# Mutating a minibinder against a LOG family protein

The target is a LOG family protein from a Mollicutes bacterium, possibly just one domain of it, and the binder is a 64-residue miniprotein. Everything said here about structures and binding is computed rather than measured.

Target sequence: MNVLIISSASVNIDENYINIAKKISEFLATRKCDLIFGGSHLSMMGVCYQEFIKRNRQVYAFTNDAYVDELPKIKEAKPIVLRTTFDLKKAMFEKSDLIVCLAGGIGTLSELLSYIEERRINEKKTPIIIYDENDFYKYLTLQLEQMKNEKFINDEIIKTFQIVNNFEEFKKNFNILSLKESIII

Starting binder: MIKAYIKKEPNGDWAIYIVDDKGRPLYQPYELEGDFDEKEVKRLVKRVVKGPVEVIFDENYKPQ

Predicted structure:
């Protein structure tokens, strides 16, 4: 199972976000998942990389030619370079079996919204889990509610992703998705 | 001296094999997807490898 983890390379963030990235990555790597990520050695992204590598998992680092200087800092990852951000997001979506979105900045949110949209128009219906411990995505949730109340979106869009508020909910949702993958084969 | 063998795959993608002076891999092979040309690939290699690197175009390269 290839898991795309959307997180952040931002430094000087609260250690709780680093601990979440570690906890999620440790669980997924222990469950024999492989990692797809944006190819940074820093912060949450670097922790995700390390947790998968130390458990002998495959790690795919997707980046564009503007950021290739970072790839030697994650030398155990398989580097995949594409020309544009659009090509990157499409390739990452197509390779993923599960998308897990952690807290992050505008790039994290941009990827999340892009994958929700890609799932809407693509035949491939990759599951999306948003990990929202400590109400980080409270205002995104409120904005989505307002979009629904004003009829710009409906429940079909809201059903494209799952929001989990703690690690026990995350594990439960993962186990359900993992069981469905095994039954369909 | 570090060497980088660059290889154009039948599907039009590029593979880059960066090796030490004994031919041992320094990194996992790079995969470039899209319409990169040979000059762009050589430029990318020189950004990845900090220092002297010999870039060798070899469509028949087989990694060790």
């Amino acid at each position: 199972m290839n898991v795309l983890i959307i997180s952040s390379a931002s430094v000087n963030i609260d250690e709780n976000y680093i601990n979440i990235a570690k906890k999620i990555s440790e669980f997924l790597a222990t469950r024999k998942c492989d990692l797809i990520f944006g190819g940074s050695h820093l912060s949450m992204m670097g922790v995700c990389y390390q947790e998968f590598i130390k458990r002998n998992r495959q790690v795919y680092a997707f980046t564009n030619d503007a950021y290739v200087d970072e790839l030697p800092k994650i030398k155990e990852a398989k580097p995949i370079v594409l020309r544009t951000t659009f090509d990157l997001k499409k390739a990452m979506f197509e390779k993923s079996d599960l998308i897990v979105c952690l807290a992050g900045g505008i790039g994290t949110l941009s990827e999340l919204l892009s994958y929700i949209e890609e799932r809407r128009i693509n035949e491939k219906k990759t599951p999306i889990i948003i990990y929202d411990e400590n109400d980080f995505y409270k205002y995104l949730t409120l904005q989505l509610e307002q979009m629904k109340n004003e009829k710009f979106i409906n429940d079909e869009i809201i059903k494209t992703f799952q929001i989990v508020n703690n690690f026990e909910e995350f594990k439960k949702n993962f186990n359900i998705l993992s069981l469905k993958e095994s039954i369909i084969i | 001296m570090i060497k980088a063998y660059i290889k154009k795959e039948p599907n039009g993608d590029w593979a880059i094999y960066i090796v030490d002076d004994k031919g041992r891999p320094l990194y996992q092979p790079y995969e470039l997807e899209g319409d990169f040309d040979e000059k762009e690939v050589k430029r990318l290699v020189k950004r990845v490898v900090k220092g002297p690197v010999e870039v060798i175009f070899d469509e028949n390269y087989k990694p060790q």

The binder's third strand pairs with a target strand, E31 and E33 making backbone hydrogen bonds to target P79 and V81. From the binder's first helix, L44, R47 and V48 lean on target V68. At one end, binder Y27 and Q28 meet the target's P72–K78 stretch; at the other, binder F36 and E40 meet target R83. Each trial mutates the binder's best version so far, the incumbent.

Trial 1. Q28→M/K50→R. Q28 lies against target E76, A77 and K78, while K50 has no lasting contact. The pair is level with the incumbent by the score and is dropped. M28 keeps target E76 and A77, and R50 only brushes target D69, so neither seems to add much.

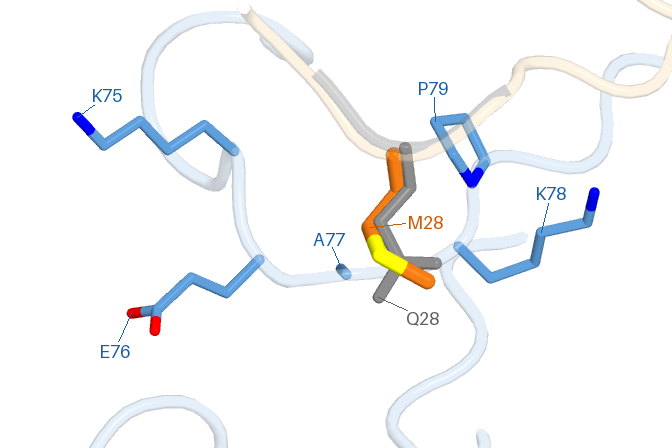
Q28→M beside target K75–P79, with the old side chain gray, the new one orange and target residues blue, as in all close-ups. Throughout, dashed lines are the polar contacts of just the one model drawn; the text goes by what most predictions agree on, which may be fewer bonds.

Trial 2. Y30→M. This strand tyrosine rests on target L71 and P79. The mutant outperforms in silico and becomes the incumbent. M30 touches target P79 and V81, and binder E31 gains contact with target I80. A slimmer, flexible side chain may let the paired strands settle together.

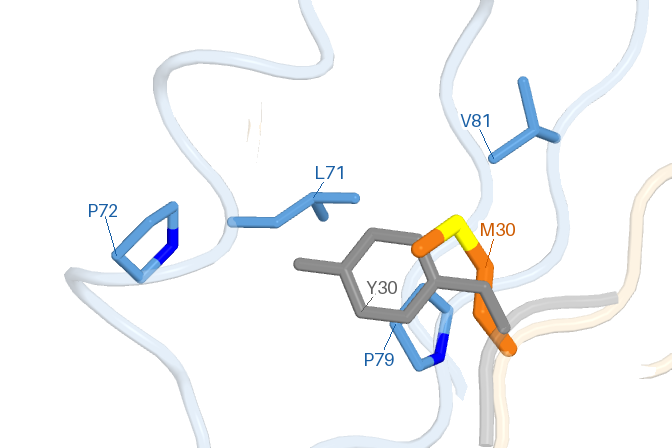
Y30→M with target L71, P72, P79 and V81.

Trial 3. E31→Q. E31 touches target K78 and I80 and bonds through its backbone to target P79 and V81. The mutation is predicted to be tolerated, but is not kept. Q31 loses the side-chain contacts and retains the hydrogen bonds, suggesting that the backbone matters most here.

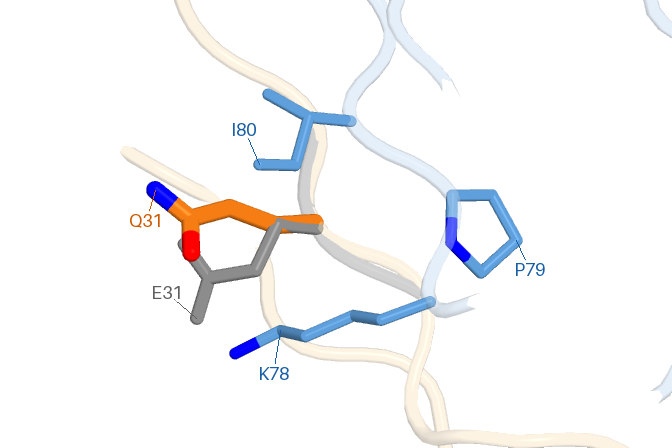
E31→Q with target K78, P79 and I80.

Trial 4. E31→I/F36→I. E31 pairs with the target strand, and F36, in the following loop, contacts target D65, L82 and R83. The design is far less likely to bind, by the model, and is discarded. It cannot be placed reliably on the target, leaving no contacts to interpret. Losing the aromatic ring may be responsible, but so may the branched side chain at 31.

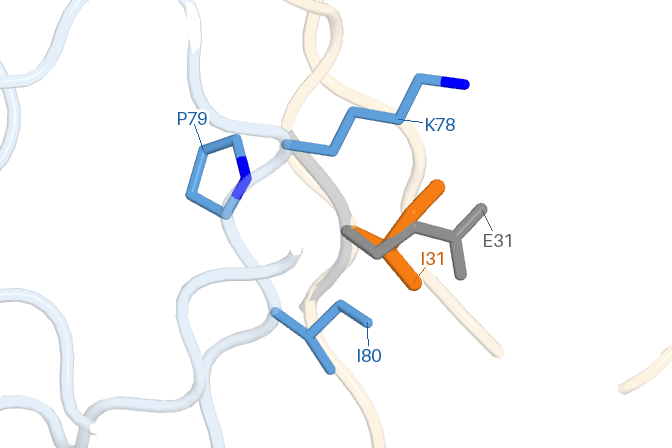
E31→I with target K78, P79 and I80.

Trial 5. Q28→Y/E40→Q. Q28 sits along target E76–K78, and the helix residue E40 forms a salt bridge with target R83. The combination is predicted to be severely damaging, so the incumbent stays. Again the binding geometry is uncertain. Glutamine cannot form that salt bridge and tyrosine may crowd the loop, but the effects cannot be separated.

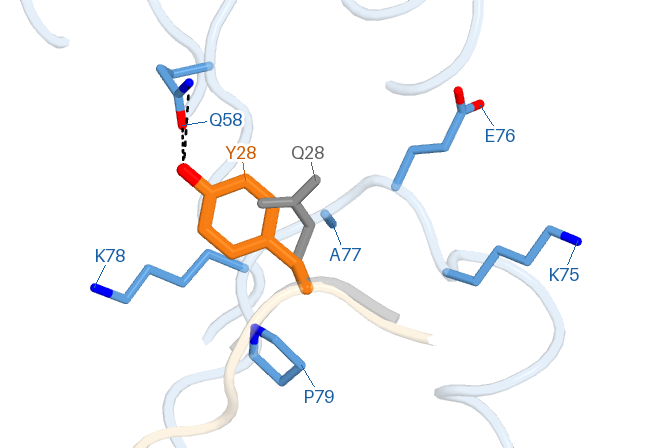
Q28→Y with target Q58 and K75–P79.

Trial 6. Y27→F/E33→V. Y27 lies on target P72 and K75; E33 touches target I80 and L82 and hydrogen-bonds to the V81 backbone. This design is superior by the score, and both mutations carry forward. F27 keeps the same partners, V33 keeps target V81 and L82, and binder P29 gains a backbone hydrogen bond to target K78. Valine favors strands and suits a leucine neighbor, though the benefit could come from either mutation.

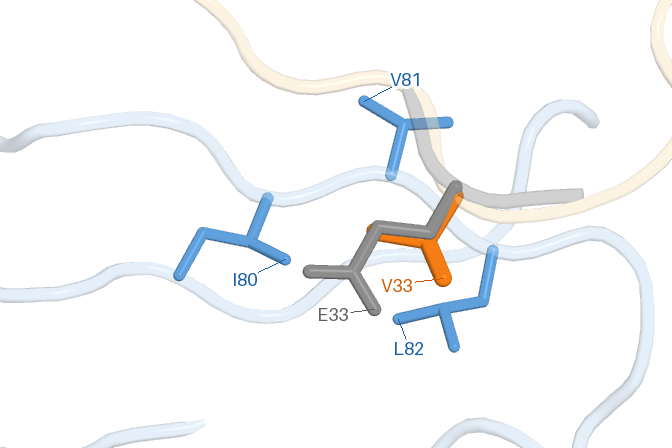
E33→V with target I80, V81 and L82.

Trial 7. E31→L. E31 now forms a salt bridge with target K78, besides pairing with the strand and touching target I80. The change is neutral in silico and is left behind. L31 preserves the pairing and the I80 contact without the salt bridge. As with glutamine, the charge appears dispensable.

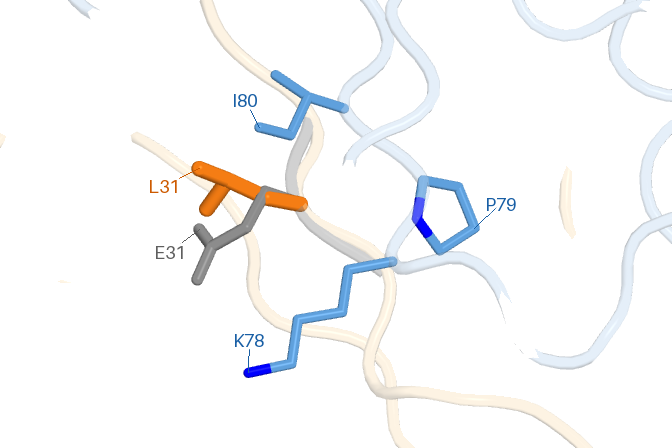
E31→L with target K78, P79 and I80.

Trial 8. V33→Y/D35→W. V33 bonds to the target V81 backbone and touches target L82, while D35 hydrogen-bonds to target R83. The pair underperforms badly in silico and is rejected. Those contacts survive, and Y33 even reaches target I80, although binder E31 loses it. The contacts do not explain so large a drop; the added bulk or the lost negative charge near target R83 might.

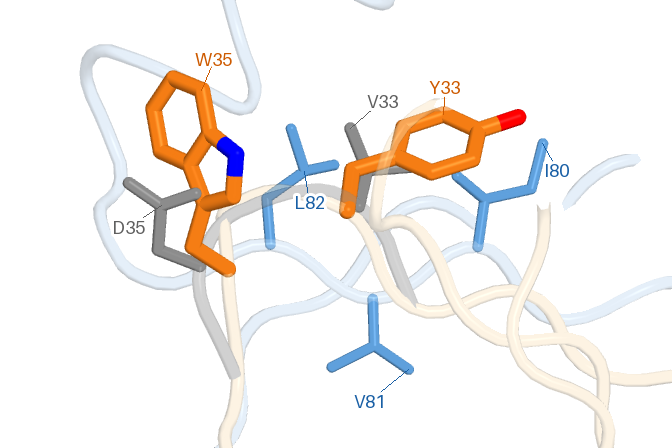
V33→Y/D35→W with target I80, V81 and L82.

Trial 9. L26→D/L44→F. The loop residue L26 grazes target K75, and L44, on the helix, contacts target D65 and V68. Together the mutations are predicted to be advantageous and give a new incumbent. D26 forms a salt bridge with target K75, and F44 spans target V68, L71 and V81. Binder R47 and K50 also gain salt bridges, to target D65 and D69 respectively. Matching a charge and filling a hydrophobic patch are both plausible causes, and neither is tested alone.

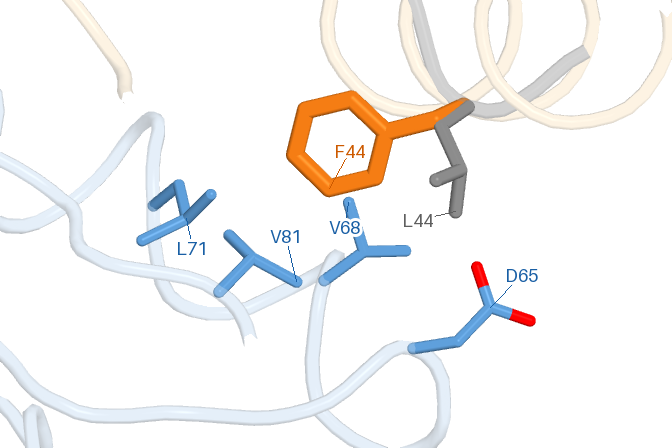
L44→F with target D65, V68, L71 and V81.

Trial 10. M30→Y. M30, which now touches only target P79, reverts to the starting residue. The reversion is markedly inferior by the score, and methionine stays. Y30 regains target L71, but binder F44 loses it, and binder D26 and Q28 lose their bonds to target K75. The two rings probably compete for space. Tyrosine also trails methionine in trial 2, so competition with F44 is unlikely to be the whole explanation.

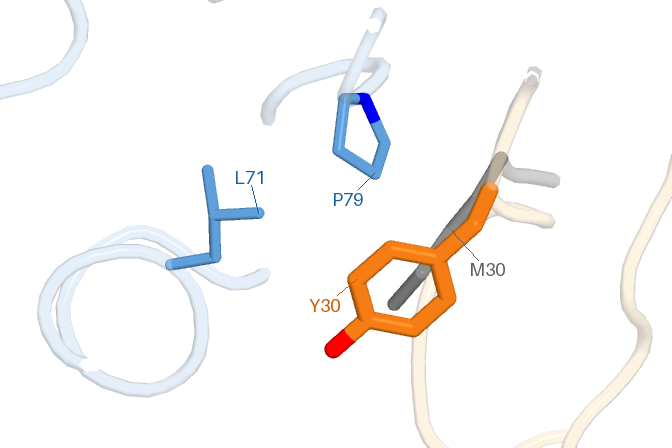
M30→Y with target L71 and P79.

Trial 11. V48→A. This helix valine rests against target V68. Shortening it is expected neither to help nor to hurt, and the incumbent stands. A48 only skims target V68, L71 and P72, while binder M30 picks up L71 and binder K50 picks up P72. Neighbors may compensate for the lost volume.

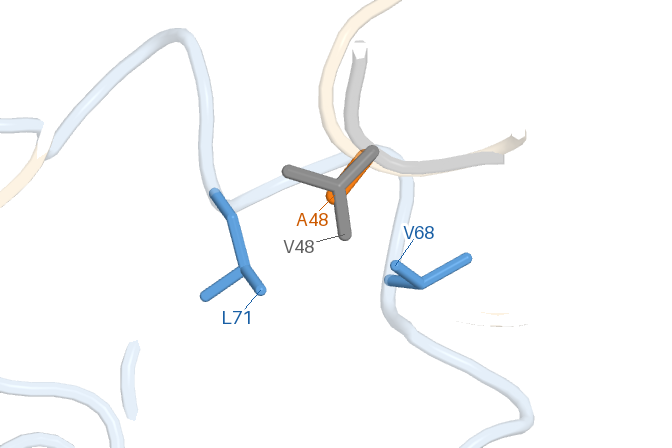
V48→A with target V68 and L71.

Trial 12. Q28→E/F44→I. Q28 bonds to the target K75 backbone and lines target E76–K78; F44 covers target V68, L71 and V81. The pair is expected to hurt greatly and is dropped. The binder shifts, with E28 touching only target K78, I44 only target D65, and F27 leaving target P72. Isoleucine may be too short for the hydrophobic patch, and glutamate may be repelled by target E76.

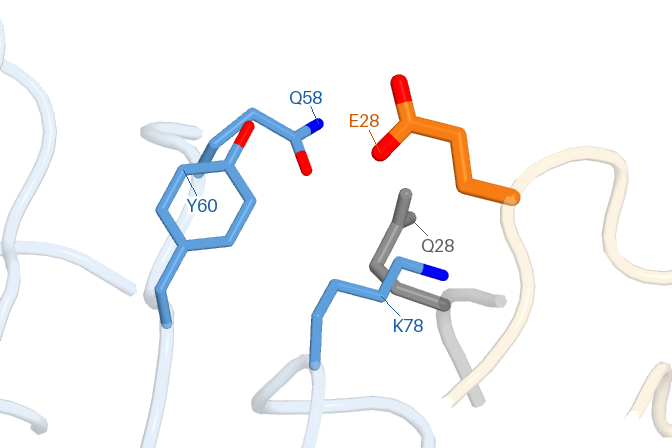
Q28→E with target Q58, Y60 and K78, the old binder overlaid on the new pose.

Trial 13. F36→I/K50→E. F36 lies against target L82 and R83, and K50 forms a salt bridge with target D69. The design is less likely to bind, by the model, and is set aside. I36 hardly reaches target R83, and binder D35 loses its salt bridge to that arginine. E50 touches target P72 instead of D69. Both the missing ring and the reversed charge could contribute.

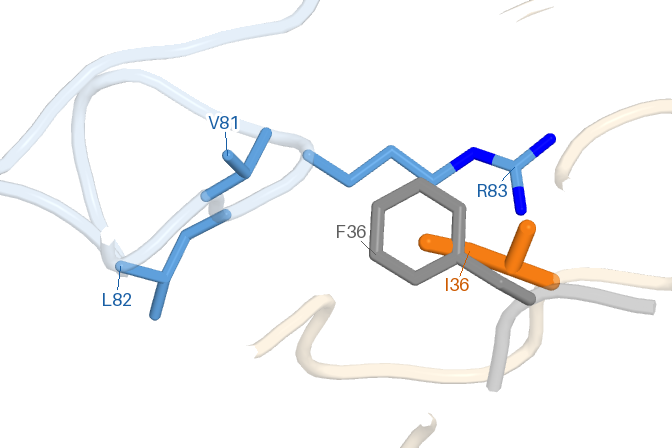
F36→I with target V81, L82 and R83.

Trial 14. F36→I/F44→Y. The first ring contacts target L82 and R83, the second target V68, L71 and V81. This pair is far inferior by the score and is not adopted. I36 again makes little contact, and the bridge from binder D35 to target R83 again disappears. Y44 hydrogen-bonds to target D65 and keeps V68 and V81, but leaves L71. The steeper fall than in trial 13 hints that the hydroxyl pulls the ring out of place.

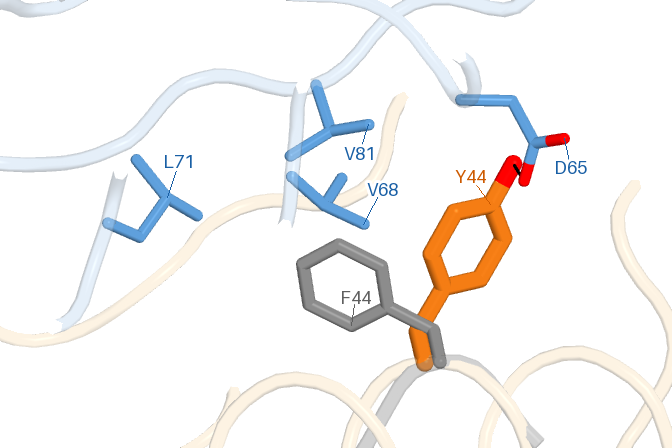
F44→Y with target D65, V68, L71 and V81.

Trial 15. V48→A/V55→I. V48 touches target V68, whereas V55, on the fourth strand, has no persistent target contact. The pair is predicted to be tolerated, without displacing the incumbent. A48 again makes only glancing contacts and I55 stays out of the interface, consistent with trial 11.

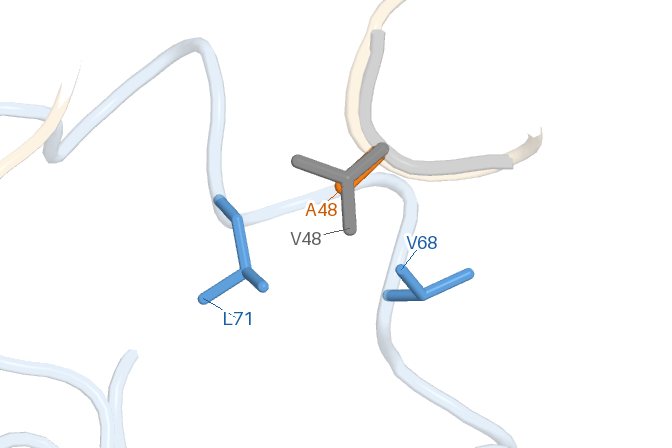
V48→A with target V68 and L71.

The best design overall comes from trial 9 and carries L26→D/Y27→F/Y30→M/E33→V/L44→F. It far outperforms the start in silico, and its interface is predicted with confidence.

Final binder: MIKAYIKKEPNGDWAIYIVDDKGRPDFQPMELVGDFDEKEVKRFVKRVVKGPVEVIFDENYKPQ

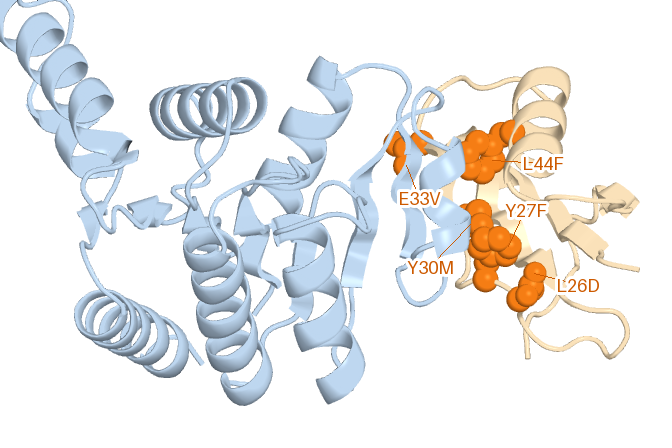
The final complex, with the target pale blue, the binder pale orange and side chains that differ from the start as orange spheres.

The predictions favor a binder that pairs its backbone with target P79 and V81, through positions 31 and 33. Glutamate, glutamine and leucine all serve at 31, and the best design has compact valine at 33. At 30, methionine is preferred to tyrosine, the clearest single-mutation result. Phenylalanine appears to suit binder position 44, over target V68, L71 and V81, as well as 36, against target L82 and R83, and 27, against target P72 and K75. Position 48 accepts valine or alanine.

Around this core, the favored design matches charges: binder D26 with target K75, binder D35 and E40 with target R83, and binder R47 and K50 with target D65 and D69.

The models argue against tyrosine at 30. With less certainty, because these mutations come only in pairs, they also disfavor isoleucine at 36, isoleucine or tyrosine at 44, tyrosine or glutamate at 28, large aromatics at 33 and 35, and removing or reversing the charges at 40 and 50.